# Side-chain changes in a minibinder against ribosomal protein uL13

The starting design is a 69-residue minibinder that lays two helices against the bacterial large ribosomal subunit protein uL13. All structures here are computer-generated, and all effects on binding are predicted from them rather than measured.

Target sequence: MTDTYTIDATGKKIGRIATEAARVLMGKHTPSYAPNKAGTTRVSIENASQLSITEGKLRQKEYDRYSGYPGGRSTLRMEEVIEKKGHKEIVRHAVKGMLPKNRLQAPRLKRLTVTD

Starting design: DNLDLSAEELKAEISRLSAATQSMMDEKFKFMVENEGDDDIAETKQRFLDIIAGMENMTLFLIEQLQAQ

In silico complex, binder last:
Amino acid sequence: MTDTYTIDATGKKIGRIATEAARVLMGKHTPSYAPNKAGTTRVSIENASQLSITEGKLRQKEYDRYSGYPGGRSTLRMEEVIEKKGHKEIVRHAVKGMLPKNRLQAPRLKRLTVTD
Amino acid sequence: DNLDLSAEELKAEISRLSAATQSMMDEKFKFMVENEGDDDIAETKQRFLDIIAGMENMTLFLIEQLQAQ
């Protein structure tokens, strides 16, 4: 009885994909929103390797490793994250960044699947 | 804060806060769409997220109070 909402990333910008995924993970696609309900709708973002990214963003956007651990490896550029972990990682990071930081974030992210 | 509310009062507050949360989420998503591609929006995005996180936390707290009755 689990609904799966599929987003095709082909030709779309990462911000649009992340916004749509976050809306669904938070339950905005249904008539009733219930924050105490973990929800059952899963989001599958497919073809992440086919998303549209500008050359400027590839070279300039940076990703932190961990908050609270300054001084170590602190940032990676988007192009480096893609090379090491694939497009799925930047998409997952973008969706996480669209979700409120509270105890609901982790359960919402568990319902997210991203494939290249 | 201490909320000596009846079950009906708790349900009313949960409903009100849930609606306010949905409205804030709509405003955030509208802002994100209107400013797509702009790299200087992180502070505003984070302010929306902090507000929504707080509203969701309060809603969960009220639901827990209702369930304890």

On the binder's first helix, Met25, Phe29 and Met32 cover a patch that includes target Ala22, Met26 and Met98. On the second, Leu49 and Ile52 meet target Pro100, while Glu56 and Glu64 form salt bridges with target Arg108 and Arg103, respectively. Each candidate changes binder residues in the best design so far.

## Aspartate in place of Gln22, leucine in place of Met25

With Asp22 and Leu25, the binder is predicted to outbind the starting design. Gln22 only grazes target Lys28, whereas the negatively charged aspartate forms a salt bridge with it and rests against target Tyr33. Leucine keeps methionine's contact with target Met26 and also reaches that lysine and tyrosine. Binder Ser18 and Thr21 now meet target Pro35. Both changes carry forward, and either may be responsible.

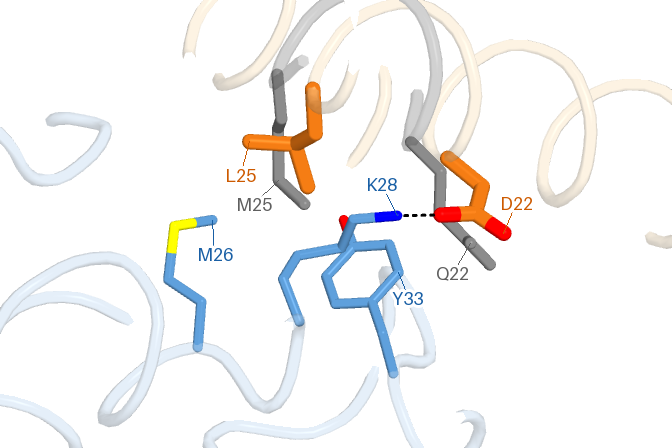
Asp22 and Leu25 near target Met26, Lys28 and Tyr33, with old side chains gray, new ones orange and target residues blue. Here and below, any dashes link polar atoms that lie close in one sampled model; a bond that most other predictions lack is treated as absent in the text.

## Phenylalanine in place of Leu49

Relative to the best design so far, Phe49 seems to strongly disfavor the modelled complex. Leucine nestles against target Met98, Leu99 and Pro100, while the candidate has no reliable placement. The rigid ring is probably too bulky here, and leucine stays.

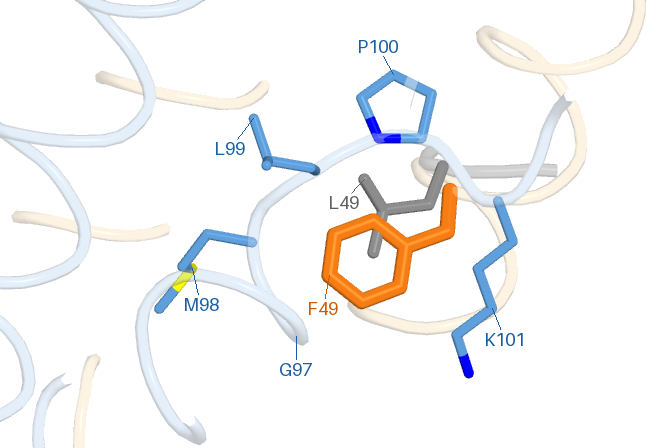
Phe49 beside the target stretch from Gly97 to Lys101.

## Glutamate in place of Asp22, methionine in place of Leu25

Predicted affinity with Glu22 and Met25 shows a steep decline. The original pair engages target Met26, Lys28 and Tyr33, but the new pair yields no trustworthy pose. Longer side chains may fit poorly together, although the starting design accommodates Met25. Neither is kept.

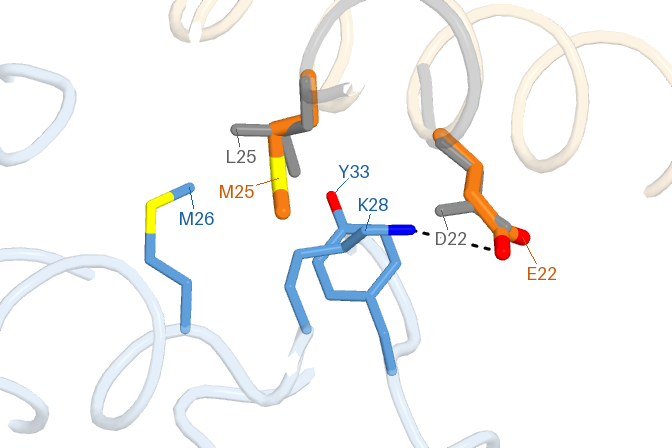
Glu22 and Met25 with target Met26, Lys28 and Tyr33.

## Lysine in place of Gln46

If we introduce Lys46, we can expect roughly steady binding. This second-helix glutamine only brushes target Lys101, and lysine finds no lasting partner, so little seems to be at stake. Gln46 stays.

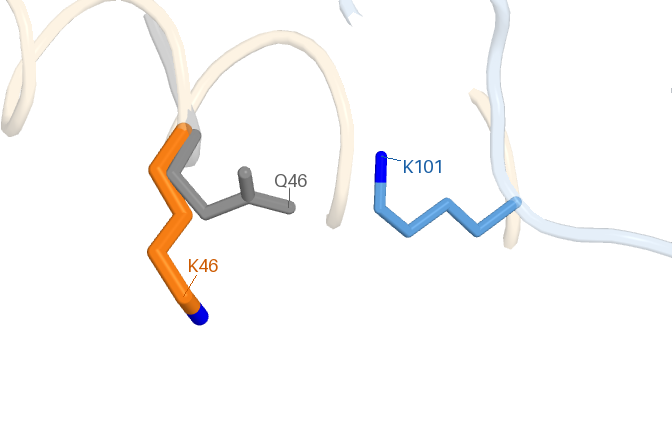
Lys46 and target Lys101.

## Valine in place of Thr21, glutamate in place of Asp22

With Val21 and Glu22 together, the modelled complex weakens. Valine keeps threonine's contacts with target Tyr33 and Pro35. Glutamate still touches that tyrosine but loses the salt bridge to target Lys28, and binder Glu56 loses contact with target Leu104. This candidate cannot separate the two changes, and both are dropped.

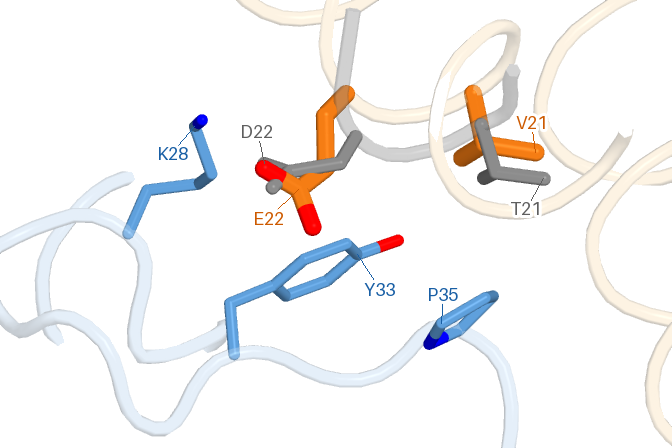
Val21 and Glu22 near target Lys28, Tyr33 and Pro35.

## Aspartate in place of Val33

The predicted effect of Asp33 on binding is an improvement. Valine has no stable contact from this spot late in the first helix, whereas aspartate forms a salt bridge with target Arg23. The added charge pair likely explains the gain, and Asp33 carries forward.

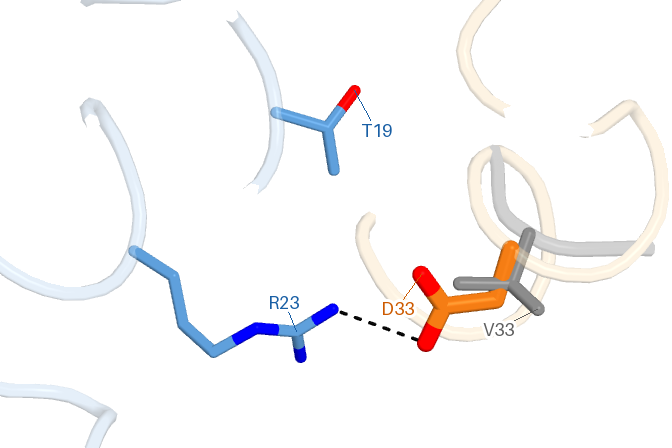
Asp33 with target Thr19 and Arg23.

## Valine in place of Thr21

With Val21 alone, the binder is predicted to underperform the best design so far. Contacts with target Tyr33 and Pro35 persist, but binder Glu56 again parts from target Leu104. Trading a hydroxyl for a methyl may subtly shift the helices, and could also account for the earlier decline alongside Glu22. Thr21 stays.

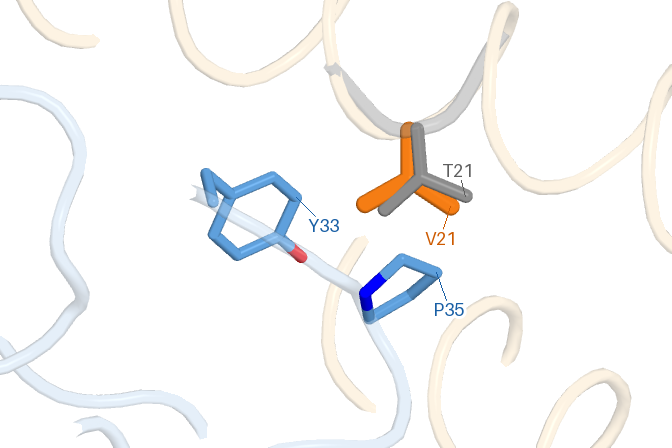
Val21 beside target Tyr33 and Pro35.

## Tyrosine in place of Asp33

Relative to the best design so far, tyrosine at binder position 33 seems to leave predicted binding about the same. It gives up the salt bridge to target Arg23 but hydrogen-bonds to that residue and lies against it and target Arg16 and Thr19. Broader packing may offset the lost charge pair. Asp33 stays.

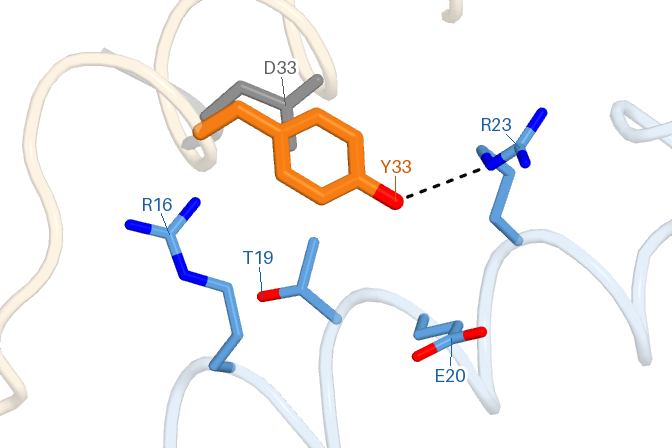
Binder Tyr33 among target Arg16, Thr19, Glu20 and Arg23.

## Histidine in place of Met32, asparagine in place of Asp39, glutamine in place of Leu49

Computed affinity with His32, Asn39 and Gln49 falls sharply, and no dependable pose emerges. Beforehand, Met32 and Leu49 both touch target Met98, while the loop residue Asp39 scarcely reaches target Lys57. Polar groups on a hydrophobic patch are a plausible cause, though no single change can be blamed. All are dropped.

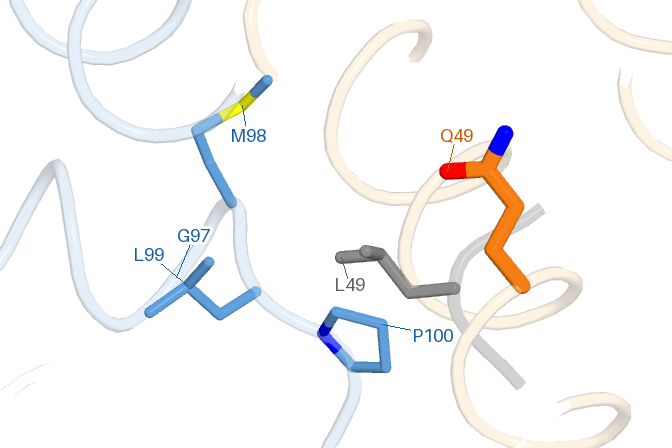
Gln49, laid onto the earlier design's pose, near target Met98, Leu99 and Pro100.

## Tyrosine in place of Lys45

If we introduce Tyr45, we can expect looser binding. Lysine leans from the second helix onto target Met98, while tyrosine only skims target Gly97. A flexible chain apparently follows this surface better than a ring, and Lys45 stays.

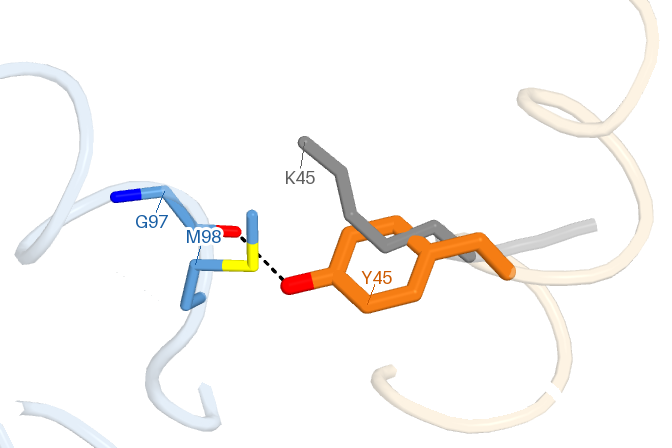
Tyr45 with target Gly97 and Met98.

## Leucine in place of Asp22, phenylalanine in place of Ile52

Owing to Leu22 and Phe52 together, the modelled complex weakens greatly and has no convincing arrangement. Leucine cannot reproduce the salt bridge to target Lys28, and phenylalanine may crowd target Pro100, where isoleucine sits. Either could matter, and neither is kept.

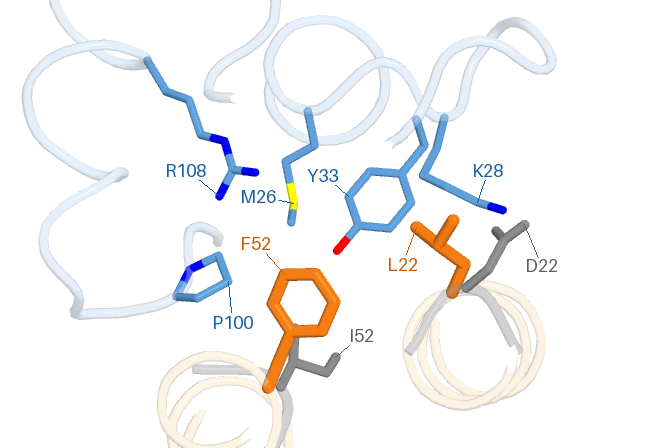
Leu22 and Phe52, laid onto the earlier design's pose, with target Lys28, Tyr33 and Pro100.

## Tyrosine in place of Leu25

The predicted effect of Tyr25 on binding is a large reduction. Leucine fits among target Met26, Lys28 and Tyr33, but the candidate cannot be placed with confidence. The space is probably too tight for an aromatic ring, and Leu25 stays.

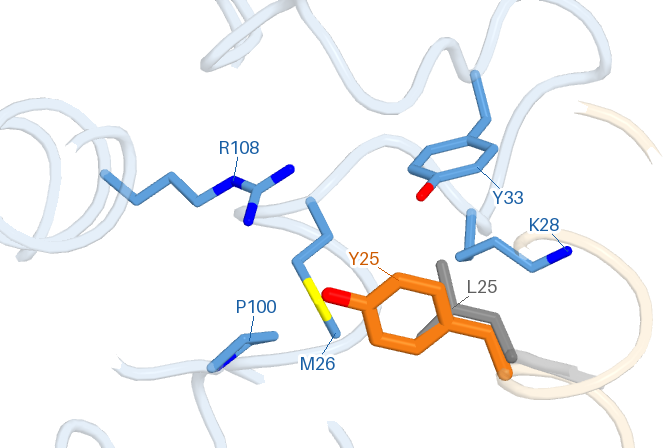
Tyr25 amid target Met26, Lys28, Tyr33, Pro100 and Arg108.

## Phenylalanine in place of Ile52, serine in place of Thr59

With Phe52 and Ser59, the binder is predicted to fall far short of the best design so far, and its placement is uncertain. Ile52 and Thr59 rest on target Pro100 and Pro35, respectively. Both candidates containing Phe52 fare badly, which suggests crowding, but neither isolates it. Both changes are dropped.

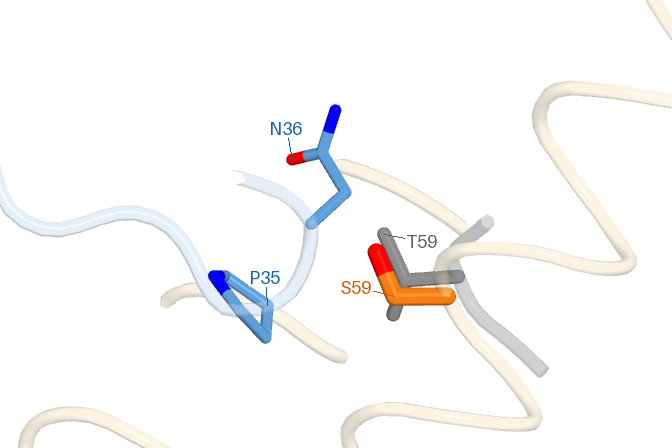
Ser59 near target Pro35 and Asn36.

## Tyrosine in place of Lys28

Relative to the best design so far, binder Tyr28 is predicted to favor complex formation. Like lysine, it hydrogen-bonds to the backbone of target Met98, and neighboring binder Phe29 gains contact with target Met26. Tyrosine may supply that bond without holding a charge beside a hydrophobic patch. It carries forward.

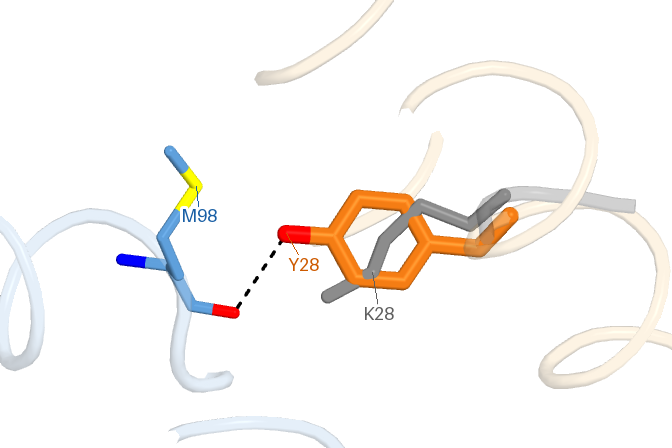
Tyr28 and target Met98.

## Tyrosine in place of Asp33, methionine in place of Glu56, leucine in place of Ile63

Expected affinity with binder Tyr33, Met56 and Leu63 drops steeply, with no credible pose. Glu56 hydrogen-bonds to target Tyr33 and Asn102 and pairs with target Arg108, while Ile63 touches target Asn36. Since the tyrosine change alone is about neutral, losing glutamate's polar network is the likeliest cause, though unproven. None is kept.

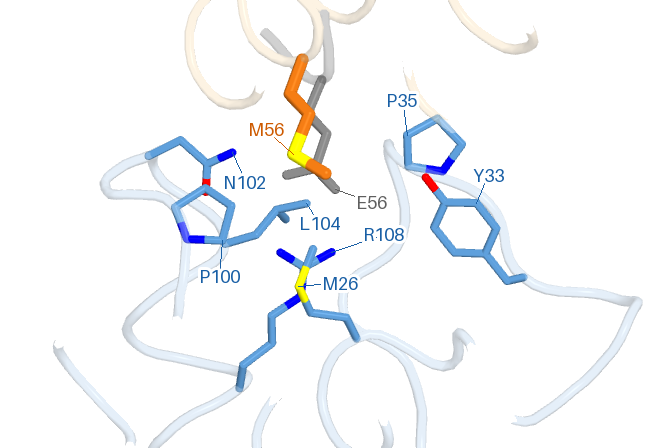
Met56 with target Tyr33, Asn102, Leu104 and Arg108.

## Arginine in place of Ser23, leucine in place of Met24, arginine in place of Lys30

If we introduce Arg23, Leu24 and Arg30 into the binder, we can expect tighter binding. None of these first-helix positions holds a target contact before or after, so contacts do not explain the gain. A steadier helix is one possibility. All three carry forward.

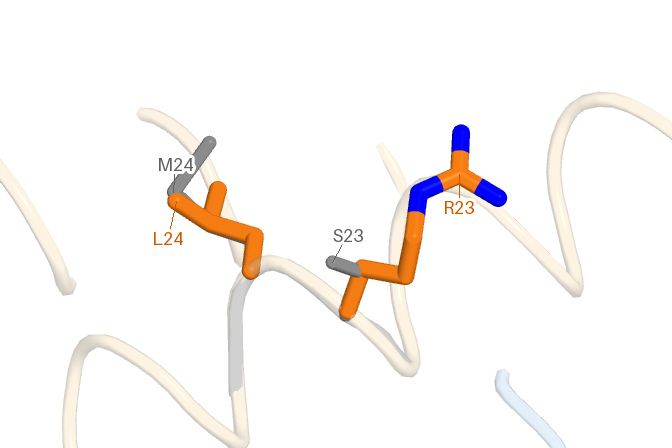
Binder Arg23 and Leu24, with no target residue close enough to draw.

## Alanine in place of Glu56

Owing to Ala56, the modelled complex weakens greatly. Alanine still touches target Pro35 but loses the hydrogen bonds to target Tyr33 and Asn102, the salt bridge to target Arg108 and the contact with target Leu104. Binder Ala53 also loses its backbone hydrogen bond to target Asn102, suggesting that glutamate holds its surroundings in register. Glu56 stays.

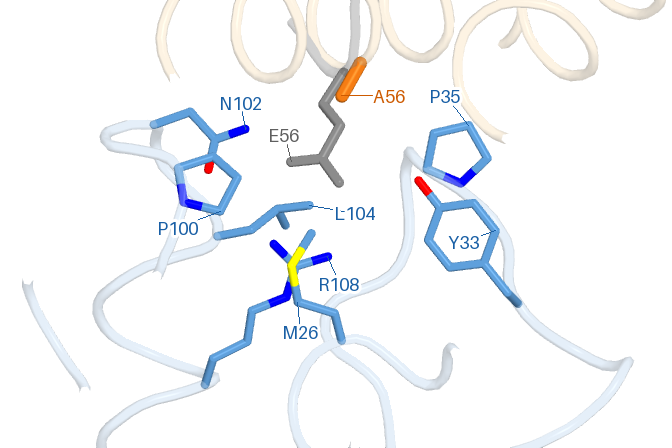
Ala56 with target Tyr33, Pro35, Asn102 and Arg108.

## The final design and what the target wants

The best design overall carries Asp22, Arg23, Leu24, Leu25, Tyr28, Arg30 and Asp33. It has a confidently modelled interface and is predicted to bind far better than the start.

Final design: DNLDLSAEELKAEISRLSAATDRLLDEYFRFMDENEGDDDIAETKQRFLDIIAGMENMTLFLIEQLQAQ

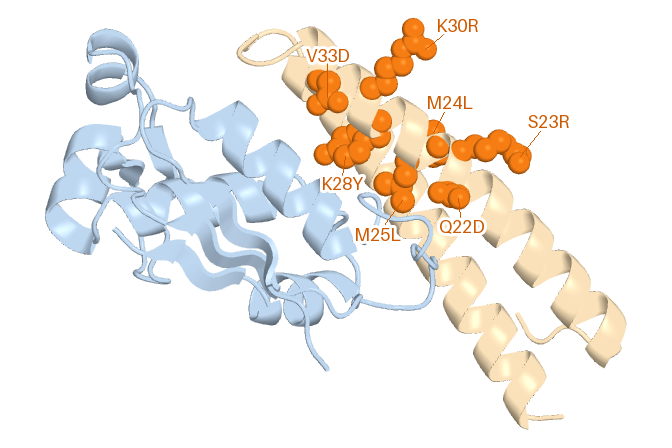
The final complex, with the target pale blue, the binder pale orange and side chains that differ from the start as orange spheres.

The predictions favor acidic side chains facing the target's basic ones. The clearest cases are binder Glu56, with its hydrogen bonds and its bridge to target Arg108, and binder Asp33 opposite target Arg23, where tyrosine serves about equally. Binder Asp22 opposite target Lys28 fits the pattern, though its gain is seen only together with Leu25.

Around target Met26, Met98 and Pro100, the favored surface is hydrophobic: leucine at binder positions 25 and 49, alongside the retained Phe29, Met32 and Ile52. The predictions also prefer tyrosine at binder position 28 for the backbone hydrogen bond, lysine at 45 and threonine at 21, and they reward the combined changes at 23, 24 and 30 away from the interface.

They argue against aromatic rings at binder positions 25, 45 and 49, valine at 21, and removing the carboxylate at 56. Phenylalanine at 52 and polar residues at 32 and 49 are also suspect, though that evidence comes only from combined changes.